# Changing a minibinder for a pyridine nucleotide-disulphide oxidoreductase dimerisation domain-containing protein

Target sequence: MIKVNDQLQTSQTNIYAAGDVTGLMPLETVAAKQGNIAALNMFENAGRTINYLEIPSAVFTSPEVASVGMTEKEYAEKYNVCLCRTISFEHVEKAAAIKDRSGLIRMVLDPKTMEVIGVHIIGPMAADIITAATYAIKNKMTVYDIRDTVHVFPTLSEVIKKAAQSFDQSPDDMACCVE

Starting binder: MEEIDLPKGLKAILYDDGSYDLVFEDPENYKNVEELEDAYSDMLDVLEEKLKDSPLGQARIRIIRRVLGR

This is the structural model for those sequences.
């Protein structure tokens, strides 16, 4: 793996790397974005970066697996606190309609700001659902912003709203909830 | 293609490319979060051994374990 900085420069500043050679996040969509950033930095010296916490990943198995942002474990290891909830697709009406309620979603918040900092999904259409979570993280949306957003019903992506609603209890303590 | 029996009436189907399907006998009547997490974790334990010589399979398992927290 070639080591790069957050502007995708190698140890020699006139050489930029993209794609799976970086070893940071080996997804086809990440490779395309890395290539665009490297080219802009080479020719325009634009100073652009990738925030890897805003880059989703997916595994296209059944069920699909998709993820963006920090896990509760990673957050707790770095900050010694966390706030997270895991729910199933039990009450997602579209899951009932497709007869598959085996999905899980985990949402991780910054306990000080209530901003969404991670979303992790195992289940039907996880890779499609994760894009909405990616926008939420990129735009620093709080769990309250998600609760206040109208979601199309019935859809599997409504599970993001269901996860946000699972935080209706007040988080008085910022204790780690790693499971 | 290999079928793998898992605890609690679950199965996994492992394909030659290292992808898999988890087959719930009755996915409409899913189990609670803890049971689902345990089922996925049990599947990963089996798949990790089956795919120990597959770098791509191991990379996929690492991603899923990170998501699952197990």
């Amino acid at each position: 793996m070639i080591k790069v900085n957050d502007q995708l420069q190698t140890s020699q500043t006139n050489i930029y790397a993209a794609g799976d050679v970086t070893g940071l996040m080996p997804l086809e969509t990440v490779a395309a974005k890395q290539g665009n950033i490297a080219a802009l930095n080479m020719f325009e010296n634009a100073g652009r970066t990738i925030n890897y916490l805003e880059i989703p990943s997916a595994v296209f198995t059944s069920p699909e697996v998709a993820s963006v942002g920090m896990t509760e474990k990673e957050y707790a290891e770095k900050y010694n606190v966390c706030l997270c909830r895991t729910i199933s697709f039990e009450h997602v009406e579209k899951a009932a309609a497709i007869k598959d309620r085996s999905g899980l979603i985990r949402m991780v918040l910054d306990p000080k700001t209530m901003e969404v900092i991670g979303v992790h999904i195992i289940g039907p259409m996880a890779a499609d659902i994760i894009t909405a979570a990616t926008y939420a993280i990129k735009n620093k949306m709080t769990v309250y912003d998600i609760r206040d957003t109208v979601h199309v019903f019935p859809t599997l992506s409504e599970v993001i709203k269901k996860a946000a609603q699972s935080f209706d209890q007040s988080p008085d303590d910022m204790a780690c909830c790693v499971e | 293609m290999e079928e793998i029996d898992l605890p609690k009436g679950l199965k996994a189907i492992l394909y030659d490319d290292g992808s898999y399907d988890l087959v719930f006998e009755d996915p409409e009547n899913y189990k609670n979060v803890e049971e689902l997490e345990d089922a996925y974790s049990d599947m990963l334990d089996v798949l990790e051994e089956k795919l120990k010589d597959s770098p791509l399979g191991q990379a996929r398992i690492r991603i899923i374990r990170r998501v699952l927290g197990r």

All structures and binding outcomes here are computed, not measured.

## D21S+I63F

Which way does D21S+I63F move binding? Predicted binding improves.

On the binder's second helix, I63 touches only target V59. The larger F63 also reaches target V21, S57, A58 and V65 through S67, suggesting that a flat ring covers these strands better. On the binder's third strand, S21 only grazes target S62, where D21 rested. The ring is the likelier contributor, though neither change is tested alone. Both carry forward in the incumbent, the best design so far.

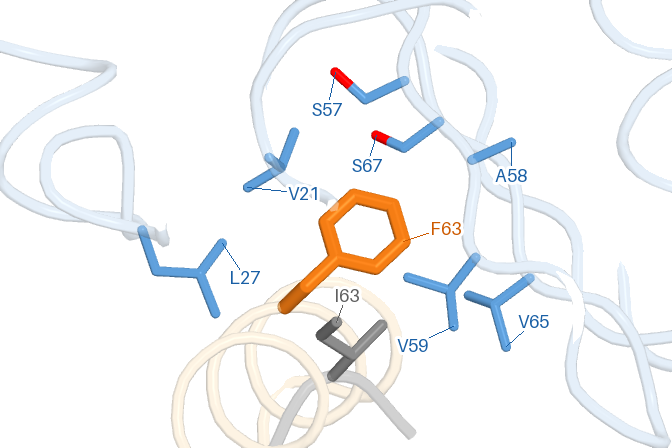
I63F, with the old side chain gray, the new one orange, and target residues including V59, V65 and S67 blue. The close-ups each come from a single predicted structure, whose polar contacts are dashed; the discussion ignores those that don't recur across predictions.

## Y30K+A59W+R66Q

Does the binder attach better after Y30K+A59W+R66Q? No, it is predicted to attach less well.

Binder R66 hydrogen-bonds to target S67 and G69 and forms a salt bridge with E74; the shorter, neutral glutamine loses those links. Binder loop residue K30 lands near target R101, where like charges may repel. Binder W59 gains a contact with target L27, apparently too little to compensate.

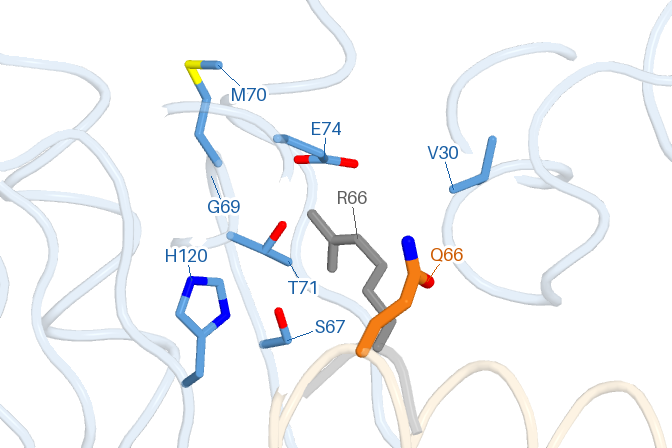
R66Q beside target S67, G69, T71 and E74.

## Y20F+Y40L+F63V

Does Y20F+Y40L+F63V impair binding? Yes, predicted binding falls sharply.

Y40, on the binder's first helix, lies against target P63, L104 and I122 and hydrogen-bonds to the S102 backbone. Leucine merely brushes I122. Binder V63 retains only target V59, and binder F20 loses a backbone bond to target S62 as the pose shifts. Shrinking a residue on each helix probably loosens the fit.

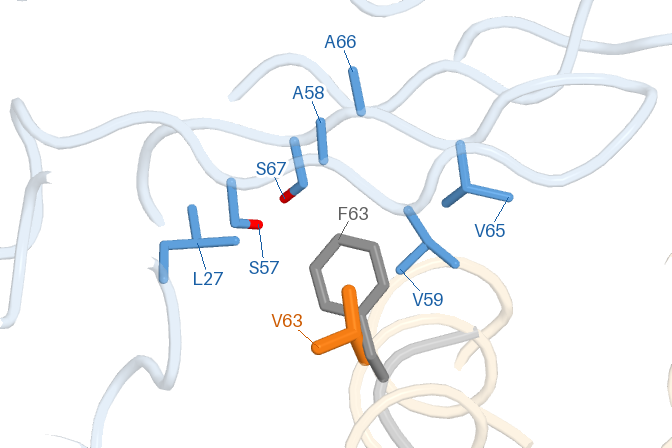
F63V beside target A58, V59 and V65.

## Y40L+R60A+F63V

In which direction does Y40L+R60A+F63V take binding? Steeply downward, by prediction.

The same two helix rings disappear, along with the binder's R60 side chain, which rests on target V59. No reliable bound arrangement emerges, so the new contacts are unknown. Keeping binder Y20 is not enough to protect this variant.

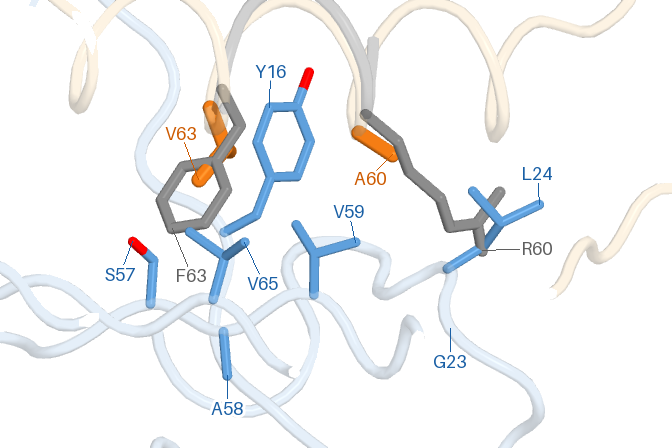
F63V+R60A near target S57, V59 and V65.

## L22I+L36K+I64A

Is attachment better with L22I+L36K+I64A? Yes, it is predicted to be far better.

On the binder's first helix, L36 sits against target S102 and L104. Lysine keeps that contact and adds hydrogen bonds to target S88 and the R101 backbone, plus a salt bridge to E90. A greasy stem with a charged tip seems well suited to this polar-rimmed patch.

Binder I22 preserves the backbone bond to target S62, while binder A64 mostly withdraws from target V65. Lysine offers the clearest explanation, though its effect is not isolated. All three changes join the incumbent.

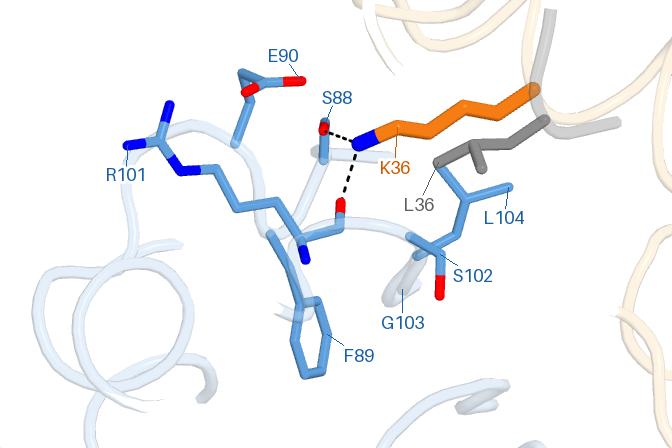
L36K among target S88, E90, R101, S102 and L104.

## K36I+E37W+L56F

Does K36I+E37W+L56F harm binding? Yes, modelled binding is much weaker.

The binder's first helix gives up the charges that pair K36 with target E90 and E37 with target R106. Binder L56, which touches target M25, also grows bulkier. The variant cannot be placed with confidence, and the missing salt bridges are a plausible reason.

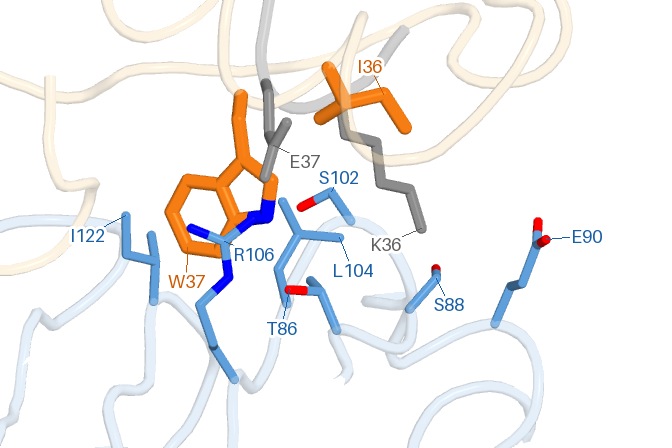
K36I+E37W near target E90, L104 and R106.

## K31E+F63L+R66S

How does binding respond to K31E+F63L+R66S? It is predicted to deteriorate greatly.

Binder loop residue K31 lies against target E90, so reversing its charge could cause repulsion. The second helix also loses the broad F63 ring and the long polar reach of R66. These explanations rest on the incumbent's contacts, since the variant's position is uncertain.

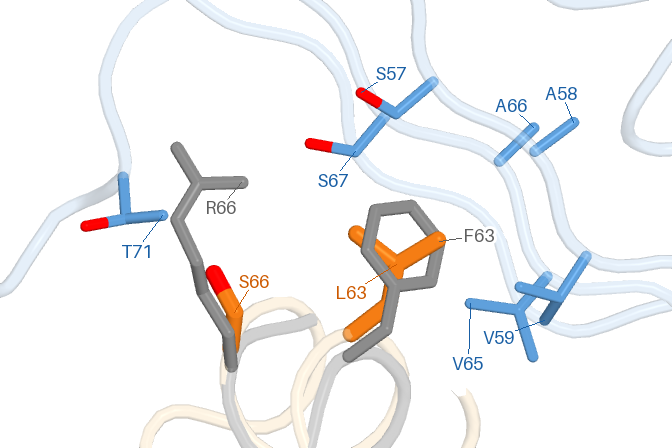
F63L+R66S near target V59, V65, S67 and T71.

## Y40G+G69N

Does Y40G+G69N help the binder attach? No, expected attachment is far poorer.

Glycine erases the binder's Y40 ring and its hydrogen bonds to target S102, and may also destabilize the helix. Binder G69, whose backbone bonds to target K73, becomes less flexible as asparagine. There is no dependable pose to show which matters more.

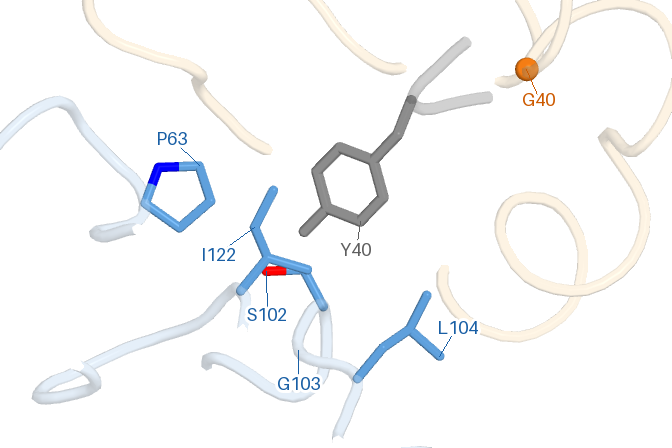
Y40G, laid onto the incumbent's pose, near target P63, S102, L104 and I122.

## S21Y+I22H+L68W

Is binding impaired by S21Y+I22H+L68W? Yes, severely in the prediction.

Binder L68 offers a backbone hydrogen bond to target R106, whereas tryptophan spreads across target T86, L104 through R106 and H120 through I122. But the binder shifts, and its K36 loses the salt bridge to target E90. A backbone bond to target S62 also passes from binder position 22 to 21. The added bulk may buy local contact at the expense of the wider fit.

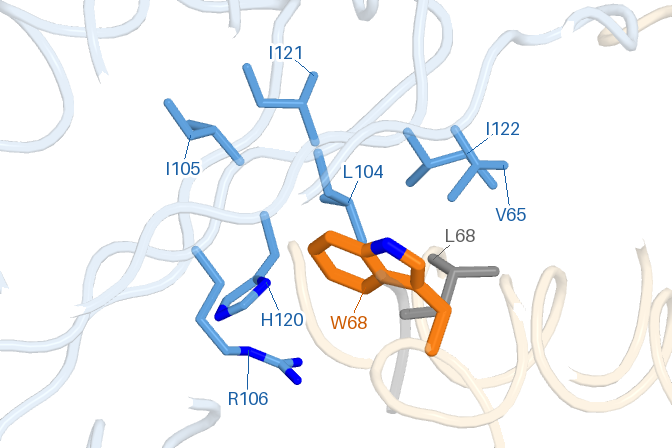
L68W among target L104, R106, H120 and I122.

## S21D+V33P+K36Q

Does S21D+V33P+K36Q send binding up or down? Computed binding goes far down.

Binder Q36 bonds to the target's G103 backbone but lacks lysine's links to S88, E90 and R101. In the same helix, proline loses V33's contact with target D173. Binder D21 gains a hydrogen bond to target S62 while binder Y20 loses its own. The new bonds apparently cannot replace the old.

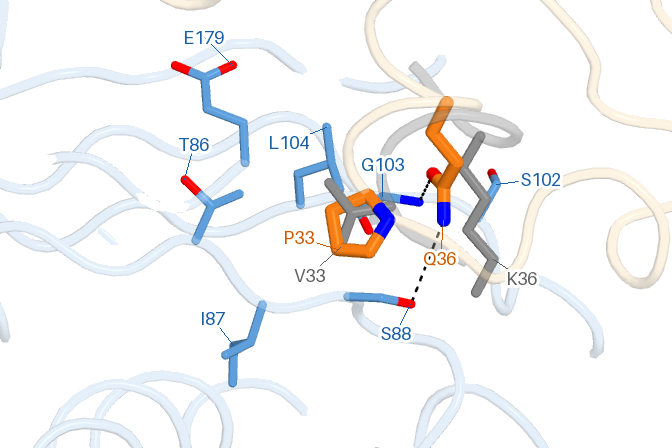
K36Q+V33P near target T86, S88, G103 and L104.

## E37D+F63L

After E37D+F63L, does the binder hold on better? No, its predicted hold is much weaker.

Binder D37 keeps the salt bridge to target R106. Binder L63 still meets target S57 through V59 and V65, but misses A66 and S67. Elsewhere, binder K36, R66 and G69 lose their links to target E90, S67 and K73, respectively. Even conservative trimming seems able to disturb contacts across the interface.

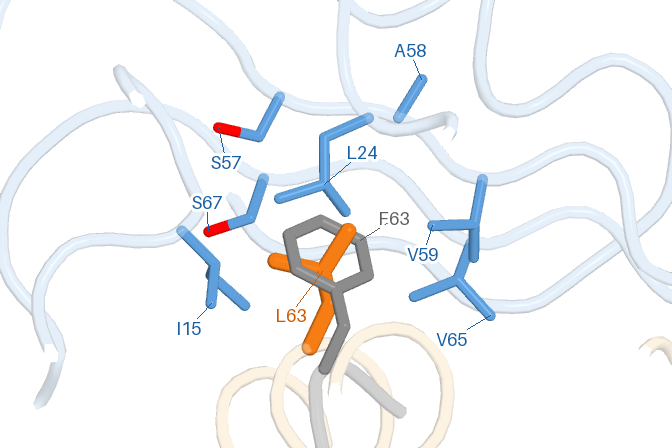
F63L beside target S57, V59, V65 and S67.

## I22H+V67E

Does I22H+V67E weaken binding? Yes, the predicted loss is large.

Binder V67 nestles against target V65, H120 and I121, where burying a glutamate is probably costly. Histidine might also unsettle the binder strand's backbone bond to target S62. With no trustworthy pose, neither idea can be checked.

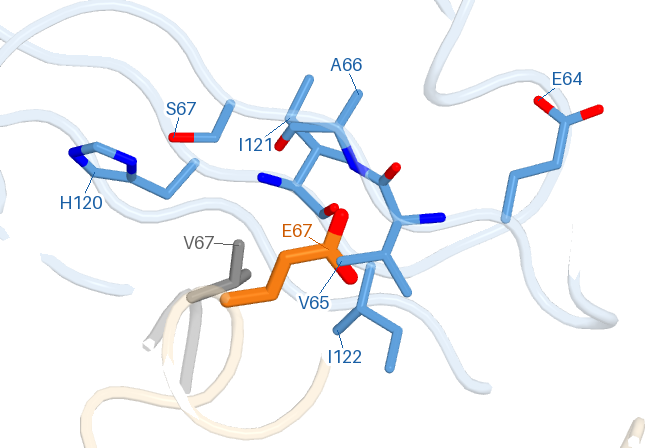
V67E, laid onto the incumbent's pose, near target V65, H120 and I121.

## R60T+F63V

What happens to binding with R60T+F63V? It deteriorates markedly in the model.

Binder R60 and F63 both cover target V59. Their replacements are shorter and branch close to the backbone, a shape that helices tend to disfavor. Lost coverage and a less stable helix could both contribute, but the bound arrangement is unresolved.

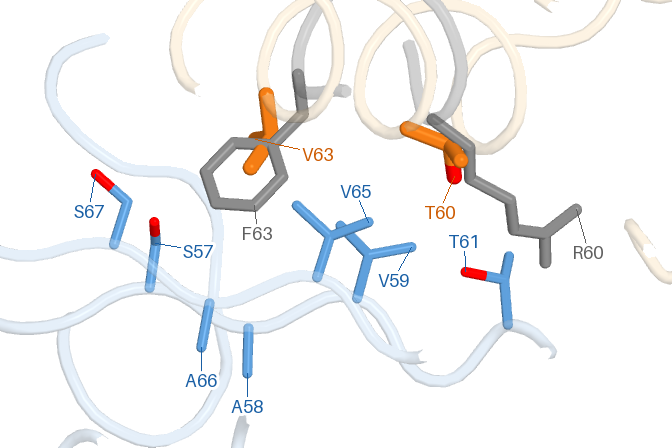
F63V+R60T near target V59, T61 and V65.

## S21D+L56R

Does S21D+L56R make attachment stronger? No, it is expected to be far weaker.

Binder L56 leans on the hydrophobic target M25, while arginine only skims target T22 through L24. Binder D21 again bonds to target S62 as binder Y20 loses its bond, and binder K36 loses its salt bridge. Either change could be responsible.

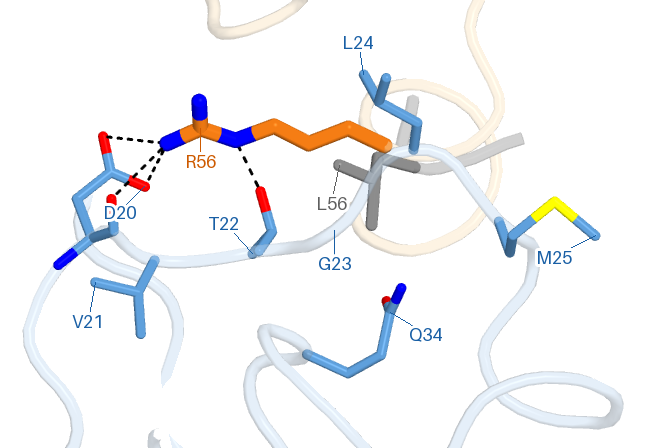
L56R near target T22, G23, L24 and M25.

## Y20Q+R62K+L68Y

Does binding suffer with Y20Q+R62K+L68Y? Yes, predicted binding suffers badly.

Glutamine removes the binder's Y20 ring from target T61, and tyrosine adds bulk where binder L68 makes a backbone bond to target R106. Binder R62 has no lasting target contact to lose. The variant has no reliable placement, so the contacts leave the cause open.

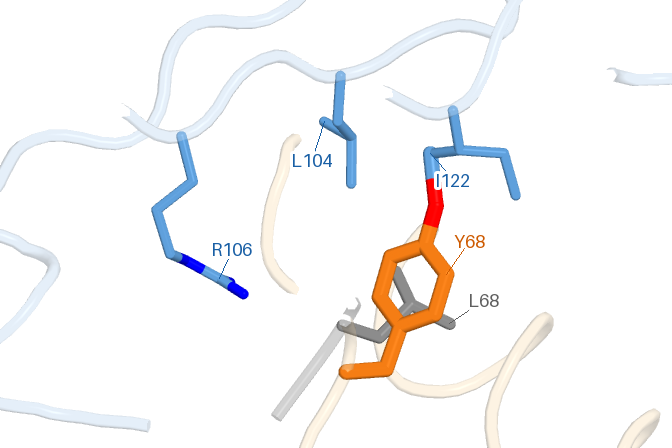
L68Y near target L104, R106 and I122.

## D21S+L22I+L36K+I63F+I64A

The best design overall combines D21S+I63F with L22I+L36K+I64A. It is predicted to bind far better than the starting binder, with a confidently modelled interface.

Final sequence: MEEIDLPKGLKAILYDDGSYSIVFEDPENYKNVEEKEDAYSDMLDVLEEKLKDSPLGQARIRFARRVLGR

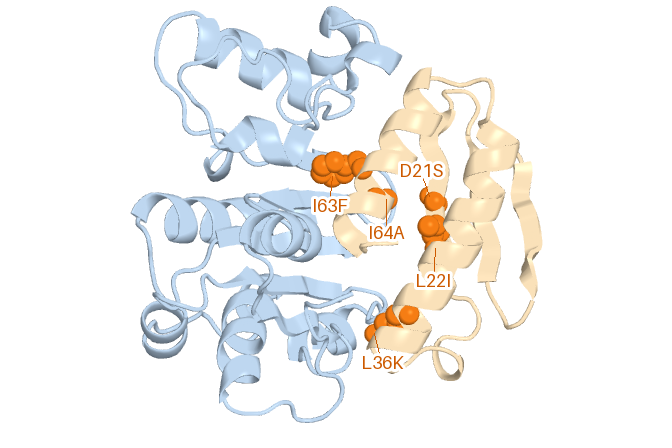
The whole final complex, with the target pale blue, the binder pale orange and side chains that differ from the start as orange spheres.

## What this target wants from a binder

The predictions favor an aromatic residue on each binder helix: F63 across the target strands around V59 and V65, and Y40 against target P63, L104 and I122, with a hydroxyl for S102. Smaller hydrophobic residues fill in, with binder V33 by target I87, binder L56 on target M25, and binder V67 by target V65.

They also favor long, charged side chains that reach their partners: binder K36, E37 and R66 pair with target E90, R106 and E74, respectively. Along the binder's strand, Y20 and I22 supply backbone hydrogen bonds to target S62.

Designs are predicted to fare worse when they shrink the aromatic anchors, remove those charges, put charge at binder position 56 or 67, or place a large ring at 68. Every variant combines changes, so these preferences remain inferences, and any added contact is best weighed against those lost elsewhere.